# Side chains at the interface of a minibinder and a haloacid dehalogenase family protein

Target sequence: MGVELVIFDCDGTLVDSEPISVRVGTAALRRLGWSIDEAEYTELFVGCTNEFWAEQVGETPPGWRERLDAEYEAAIKAELRVIAGIEAALDRLDLPSCVASNGRHRNIRRSLEITGLAERFSGRVFSAEDVTRGKPAPDLFLHAAATMGADPERCVVVEDSPFGVMAAVSAGMRCLAYAGGLHPATRLTGAGATHLFHDPAGLPELLTGLD

Starting binder sequence: SEEEEIIEILKEEVDEFKDKTEETVELVKENDDDDKDEELMEIVEELIEIYQEILEEIRKLTSDEAFKLLVKFVKEYIKVDQLKNYFLIKRLKK

The target was a Streptosporangiales protein of the haloacid dehalogenase superfamily (subfamily IA, variant 3, with DD or ED in the third motif). The 94-residue binder met it mainly through helix 3, which ran from target Val169 and Met166, past Arg187, to Trp34, Glu40, Glu43 and Leu44. Binder helix 2 lay near target Gly190.

All structures and binding effects here are computed estimates that only experiments could confirm. Each mutant was made from, and compared with, the parent, meaning the best binder so far.

## 1. p.Phe67Glu + p.Tyr77His + p.Arg91Ser

Binder Phe67 rested on target Gly172, and binder Arg91 formed a salt bridge with target Glu40. Binder Tyr77 touched target Pro162, Met166 and Gly190 and hydrogen-bonded to Arg187.

Computed binding hardly moved, and the parent stayed. Binder Glu67 and Ser91 had no stable partners, while His77 bonded to the target's Arg187 backbone and touched its Gly190 and Ala191. The lost contacts may have been dispensable or offset.

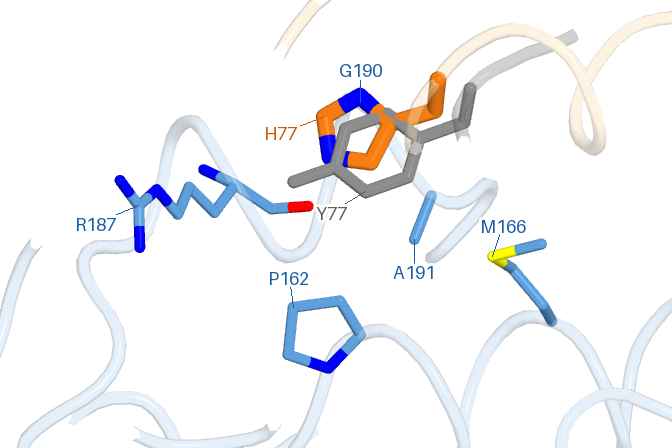
Binder p.Tyr77His near target Met166, Arg187 and Gly190, with the old side chain gray, the new one orange and target residues blue. These views use one predicted model apiece and draw its polar contacts as dashes; a bond that most other predictions lack is treated as absent in the text.

## 2. p.Arg59Gln + p.Phe67Ala + p.Leu88Lys

Binder Arg59 hydrogen-bonded to the backbone of target Ala193, Phe67 touched target Gly172, and Leu88 lay against target Leu44.

This mutant was predicted to bind better and became the parent. Binder Gln59 bonded to the target's Gly192 backbone, and Ala67 made no lasting contact. Binder Lys88 kept target Leu44 and added a salt bridge to Glu43. Lysine's hydrocarbon stem and charged tip suit such a mixed patch, though its contribution was not isolated.

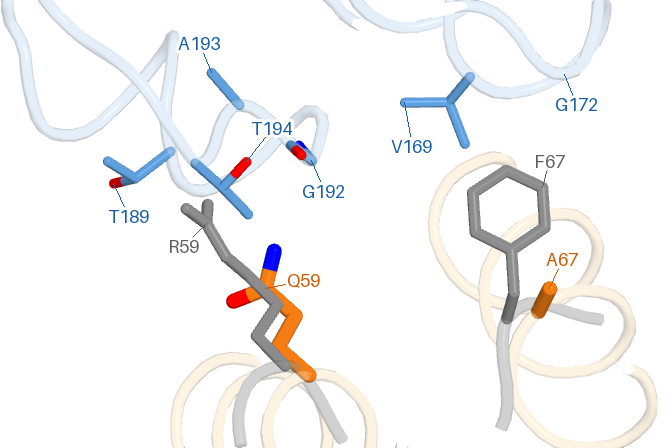
Binder p.Arg59Gln + p.Phe67Ala near target Gly172, Gly192 and Ala193.

## 3. p.Gln82Asp + p.Lys93Ser

Binder Gln82 touched target Phe52. Binder Lys93 lay against target Trp34 and Gln56, hydrogen-bonding to the latter's backbone.

Computed binding fell sharply, and no reliable complex emerged. Aspartate may have been unwelcome beside an aromatic ring, or serine too short to replace lysine.

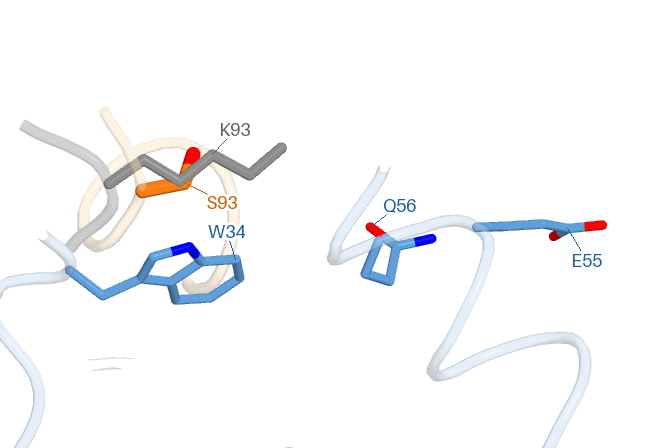
Binder p.Lys93Ser near target Trp34 and Gln56.

## 4. p.Leu70Glu + p.Gln82Phe + p.Leu92Met

Binder Leu70 touched target Val169, and Gln82 touched target Phe52. Binder Leu92 sat against target Ile36 and Glu40, with a backbone-to-backbone hydrogen bond to Ser35.

The mutant was expected to be a weaker binder. Binder Glu70 kept its contact and Met92 added target Leu44, but Phe82 only grazed target Phe52. Binder Lys84 also approached the like-charged target Arg187, possibly adding repulsion.

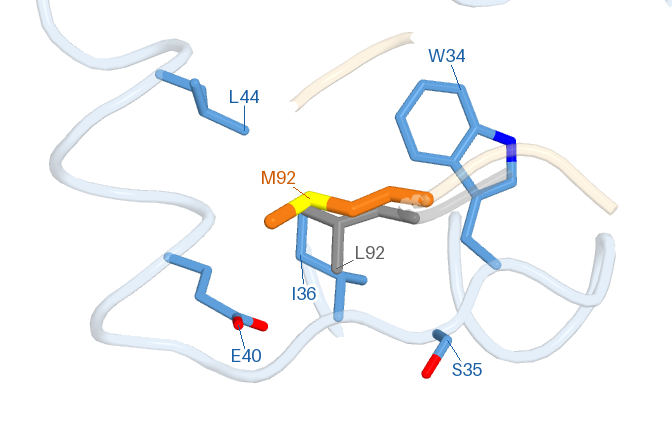
Binder p.Leu92Met near target Ser35, Ile36, Glu40 and Leu44.

## 5. p.Gln59Thr + p.Ile78Phe + p.Asp81Glu

Binder Gln59 bonded to the target's Gly192 backbone, Ile78 touched target Phe163 and Met166, and Asp81 paired with target Arg187.

Computed binding went down. Binder Glu81 kept the salt bridge and Phe78 added target Pro136, but Thr59 lost contact, and Lys84 again neared target Arg187. The lost bond, the bulkier ring or charge repulsion could each have contributed.

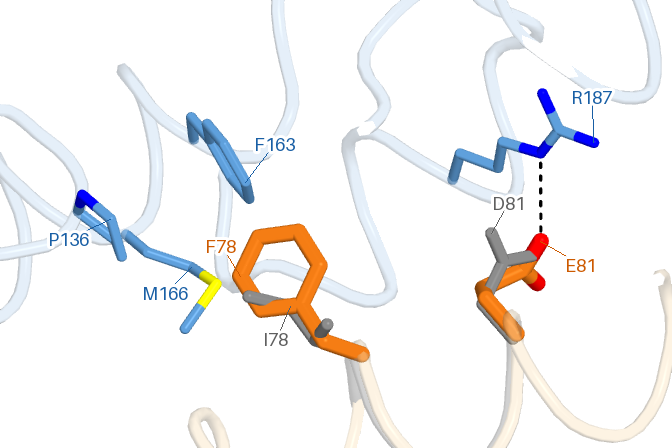
Binder p.Ile78Phe + p.Asp81Glu near target Pro136, Phe163, Met166 and Arg187.

## 6. p.Leu55His + p.Lys88His

Binder Leu55 covered target Gly190, while Lys88 touched target Leu44 and paired with Glu43.

The prediction was for much worse binding, with no dependable placement on the target. Histidine is polar, rigid and mostly uncharged, so it may have replaced neither leucine's packing nor lysine's reach.

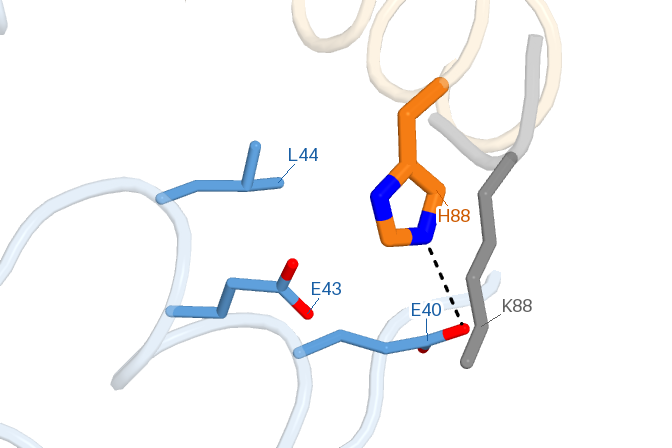
Binder p.Lys88His near target Glu40, Glu43 and Leu44.

## 7. p.Tyr77Phe + p.Ile78Lys

In this parent, binder Tyr77 touched target Pro162, Arg187, Gly190 and Ala191. Binder Ile78 lay on target Phe163 and Met166.

A far weaker binder was expected, and its position was uncertain. Phenylalanine removed only a hydroxyl, whereas lysine brought a charge to a hydrophobic patch, making it the likelier cause.

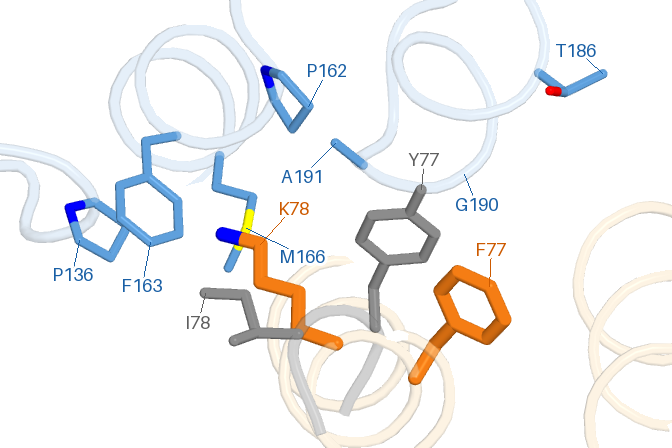
Binder p.Tyr77Phe + p.Ile78Lys, laid onto the parent's pose, near target Phe163, Met166 and Gly190.

## 8. p.Gln82Leu + p.Leu92Ile

Binder Gln82 contacted target Phe52, and Leu92 contacted target Ser35, Ile36 and Glu40.

Predicted binding was essentially unchanged, so the parent remained. Binder Leu82 still touched target Phe52. Binder Ile92 lost the bond to target Ser35 but added Trp34 to its packing, perhaps an even trade.

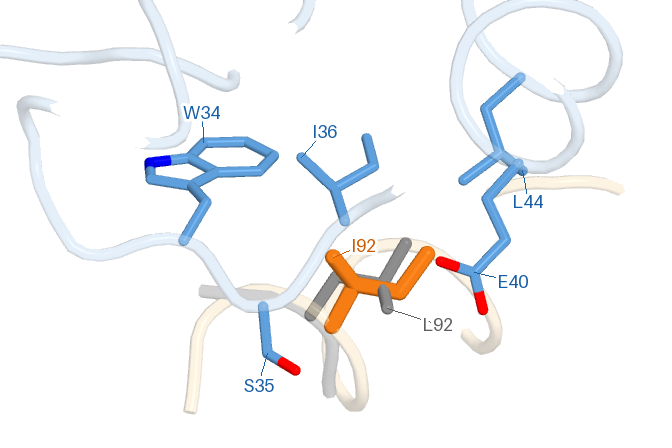
Binder p.Leu92Ile near target Trp34, Ser35, Ile36 and Glu40.

## 9. p.Gln59His + p.Ile89Phe + p.Lys93Leu

Binder Gln59 bonded to target Gly192. Binder Ile89 nestled among target Trp34, Leu44, Phe45, Phe52 and Gln56, while Lys93 touched target Trp34 and bonded to Gln56.

Computed binding dropped steeply, leaving no trustworthy structure. Phenylalanine may have overfilled the pocket, although the other substitutions also removed hydrogen-bonding side chains.

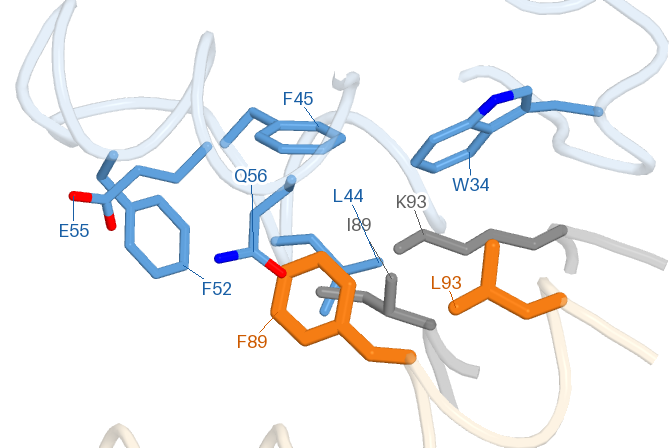
Binder p.Ile89Phe + p.Lys93Leu near target Trp34, Phe45, Phe52 and Gln56.

## 10. p.Val71Thr + p.Lys88Met

Binder Val71 touched target Val169 and Ser170. Binder Lys88 spanned target Glu43 and Leu44.

The mutant was predicted to bind about as well as the parent, which was retained. Binder Thr71 kept only target Ser170, and Met88 touched target Glu40 and Leu44. The salt bridge thus seemed nonessential, perhaps because another long, flexible side chain could compensate by packing.

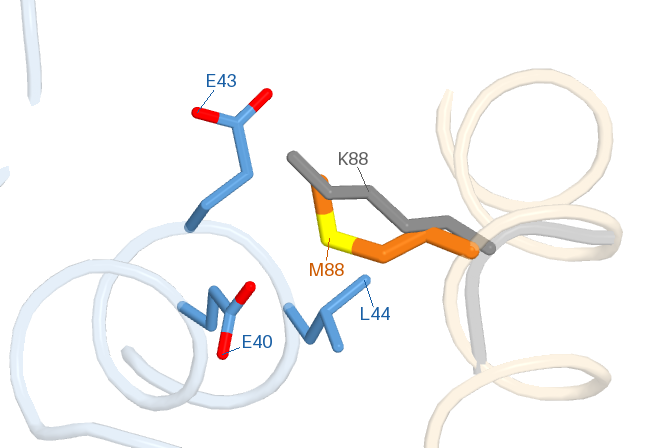
Binder p.Lys88Met near target Glu40, Glu43 and Leu44.

## 11. p.Gln59Ser + p.Ile78Thr

Binder Gln59 reached the target's Gly192 backbone, and Ile78 covered target Phe163 and Met166.

Computed binding declined. Binder Ser59 had no stable partner, and Thr78 kept target Phe163 but lost Met166. Both replacements were smaller, and threonine's hydroxyl probably suited the nonpolar patch poorly.

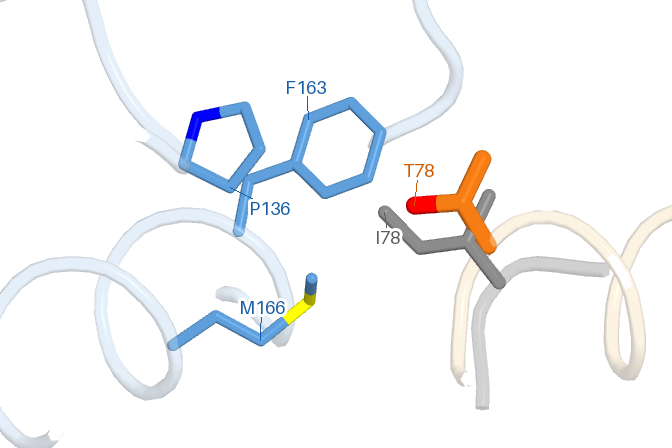
Binder p.Ile78Thr near target Pro136, Phe163 and Met166.

## 12. p.Leu70Lys + p.Tyr77Phe

Binder Leu70 touched target Val169, and Tyr77 lay against target Pro162, Arg187, Gly190 and Ala191.

Computed binding went up, making this the new parent. Binder Lys70 kept target Val169 and hydrogen-bonded to the Gly192 backbone, a bond that binder Gln59 gave up. Lysine could apparently pack with its stem while its tip reached a polar partner. Binder Phe77 kept tyrosine's contacts except target Pro162, and its acceptance here pointed to Lys78 as the problem in mutant 7.

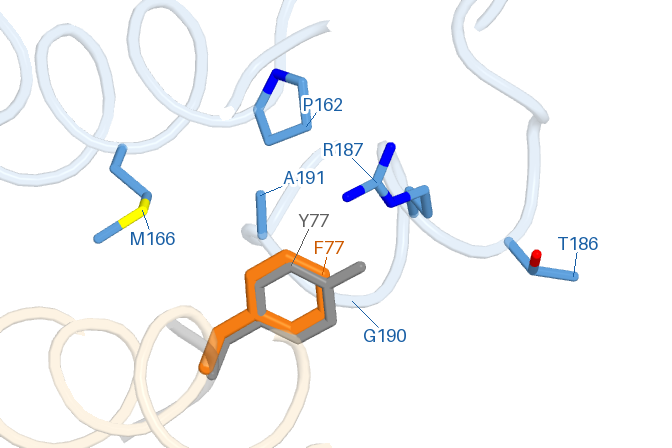
Binder p.Tyr77Phe near target Pro162, Arg187, Gly190 and Ala191.

## 13. p.Leu55Ile + p.Gln82Asp + p.Ile89Ser

Binder Leu55 touched target Gly190, Gln82 touched target Phe52, and Ile89 filled the pocket around target Trp34 and Phe45.

This combination was predicted to bind far worse and had no convincing pose. Serine probably left the pocket underfilled, though binder Asp82, shared with mutant 3, was also suspect.

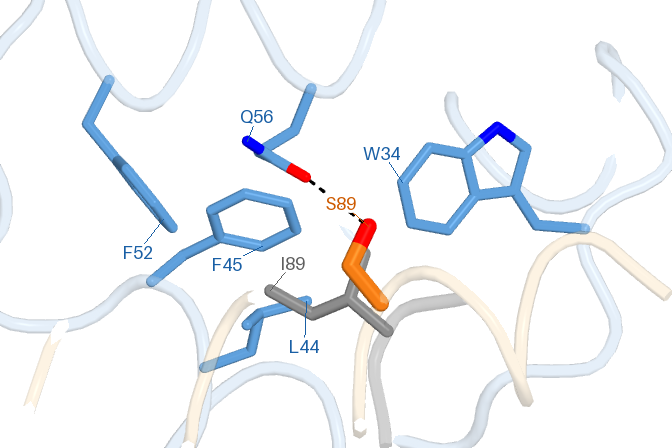
Binder p.Ile89Ser near target Trp34, Leu44, Phe45 and Phe52.

## 14. p.Phe77Arg + p.Ile89Val + p.Leu92Val

Binder Phe77 lay against target Arg187, Gly190 and Ala191. Binder Ile89 occupied the target's aromatic pocket, and Leu92 contacted target Ser35, Ile36 and Glu40.

Much weaker binding was expected, and the complex could not be modelled reliably. The new arginine may have repelled target Arg187, while the valines offered less surface for packing.

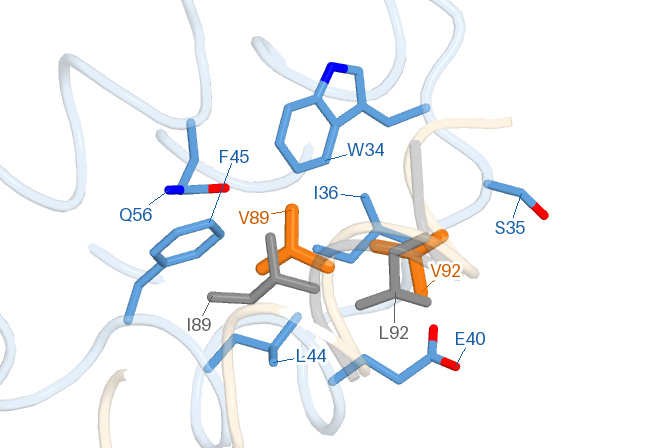
Binder p.Ile89Val + p.Leu92Val near target Trp34, Ile36, Leu44 and Phe45.

## 15. p.Asp81Thr + p.Leu92Ile

Binder Asp81 formed a salt bridge with target Arg187, and Leu92 contacted target Ser35, Ile36 and Glu40.

The mutant was predicted to bind worse. Binder Thr81 scarcely reached target Arg187, and Ile92 kept only target Ile36, although binder Gln82 and Asn85 gained hydrogen bonds to target Thr49 and Leu44, respectively. Since Ile92 was tolerated in mutant 8, the missing salt bridge was the likelier cause.

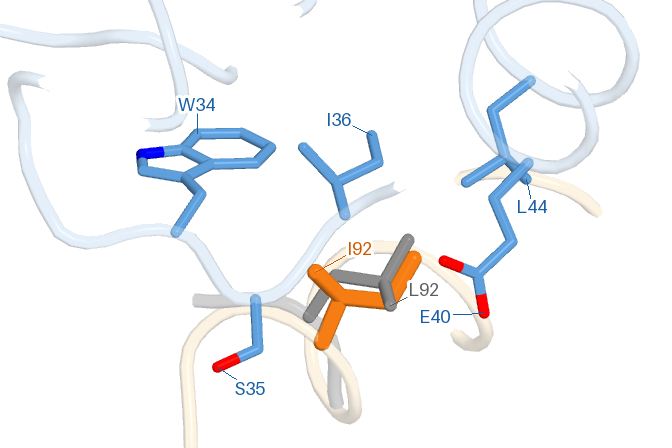
Binder p.Leu92Ile near target Ser35, Ile36 and Glu40.

## 16. p.Ala67Phe + p.Phe73Leu

Neither binder Ala67 nor Phe73 touched the target consistently.

Computed binding rose greatly, and the mutant became the parent. The restored binder Phe67 spread across target Gly172, Met173 and Arg174, while Leu73 stayed out of contact. Binder Val74 traded target Ala191 for Met166 and Val169, Lys75 gained target Ser170, and Phe77 left target Arg187.

The ring's broader packing plausibly helped. Yet mutants 1 and 2 had lost it without a net penalty, so its value may have depended on neighbors such as binder Leu73.

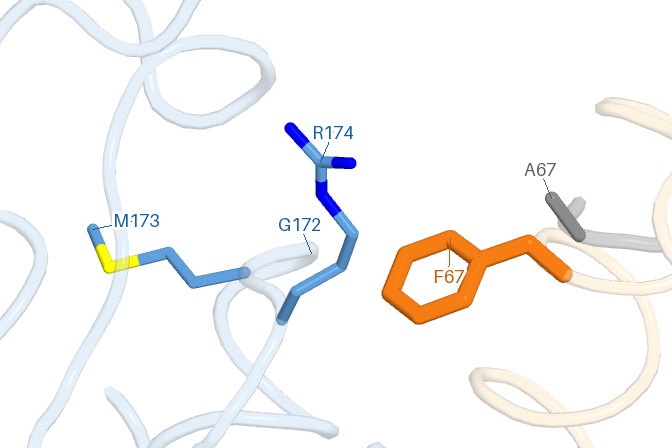
Binder p.Ala67Phe, with the old binder laid onto the new pose, near target Gly172, Met173 and Arg174.

## 17. p.Leu55Val + p.Ile78Val

Binder Leu55 covered target Gly190, and Ile78 now touched target Pro136 and Met166.

Computed binding held roughly level, and the parent was kept. Binder Val55 only brushed target Gly190, while Val78 preserved isoleucine's contacts. Slightly smaller side chains seemed acceptable here when they stayed nonpolar.

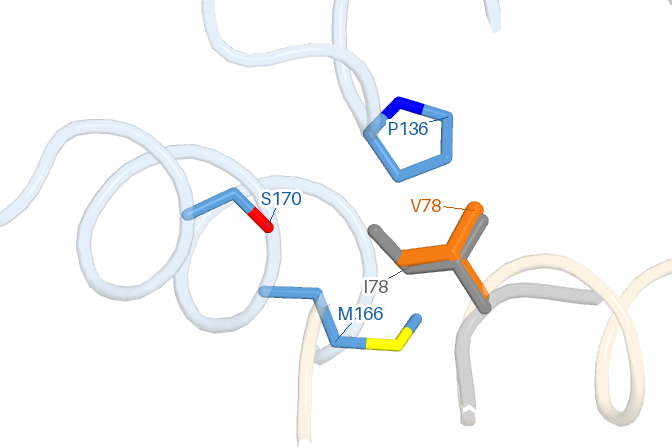
Binder p.Ile78Val near target Pro136, Met166 and Ser170.

## 18. p.Tyr51Ile + p.Leu55Lys

Binder Tyr51 and Leu55 both rested on target Gly190, and the tyrosine hydrogen-bonded to its backbone.

The mutant was expected to be a much weaker binder, with no settled pose. Isoleucine could not supply that bond, and lysine put a charge where leucine had packed. Either might have explained the drop.

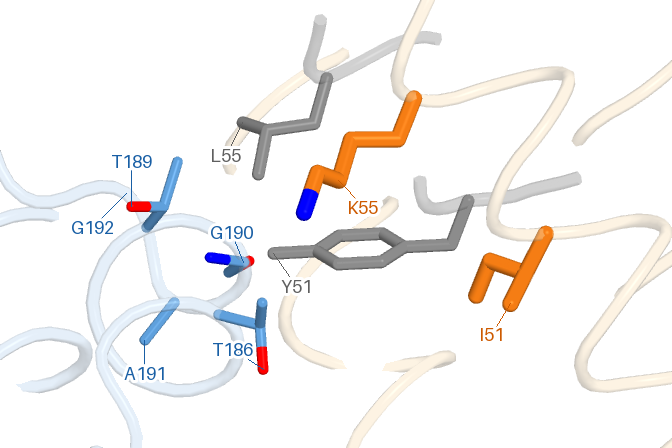
Binder p.Tyr51Ile + p.Leu55Lys near target Thr189, Gly190 and Ala191.

## The best design and what the target wanted

Mutant 16 was best overall, predicted to bind far better than the start through a confidently modelled interface. It carried p.Arg59Gln + p.Leu70Lys + p.Phe73Leu + p.Tyr77Phe + p.Leu88Lys.

Final binder sequence: SEEEEIIEILKEEVDEFKDKTEETVELVKENDDDDKDEELMEIVEELIEIYQEILEEIQKLTSDEAFKLKVKLVKEFIKVDQLKNYFKIKRLKK

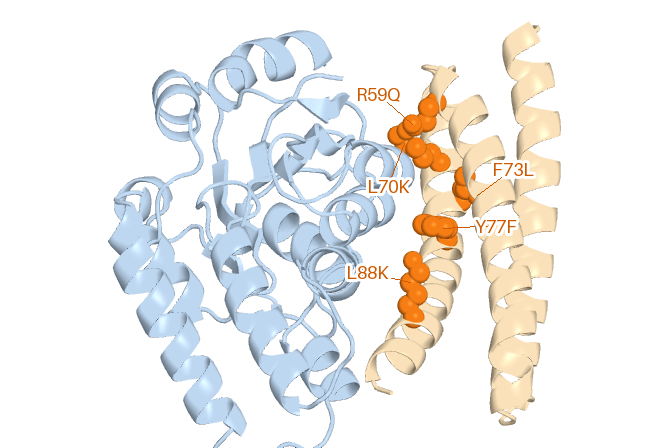
The final complex, with the target pale blue, the binder pale orange and side chains that differ from the start as orange spheres.

Because substitutions came in groups, preferences at single positions remained inferences. The predictions favored a nonpolar face on binder helix 3: Phe67, together with Leu73, for target Gly172 to Arg174, and Val74, Phe77 and Ile78 or Val78 around target Met166. Further along, they favored binder Ile89 in the target's aromatic pocket and Leu92 beside target Ile36.

Around this face, they favored long side chains that both packed and bonded: binder Lys70 at target Gly192, Lys88 at target Glu43 and Leu44 (where methionine also served), and Lys93 at target Trp34 and Gln56. Binder Tyr51 and leucine or valine at 55 suited target Gly190. Binder Asp81 seemed worth keeping, though its salt bridge was absent from the final model.

The predictions argued against charged or polar residues at binder positions 55 and 78, arginine at 77, aspartate at 82, and resizing Ile89.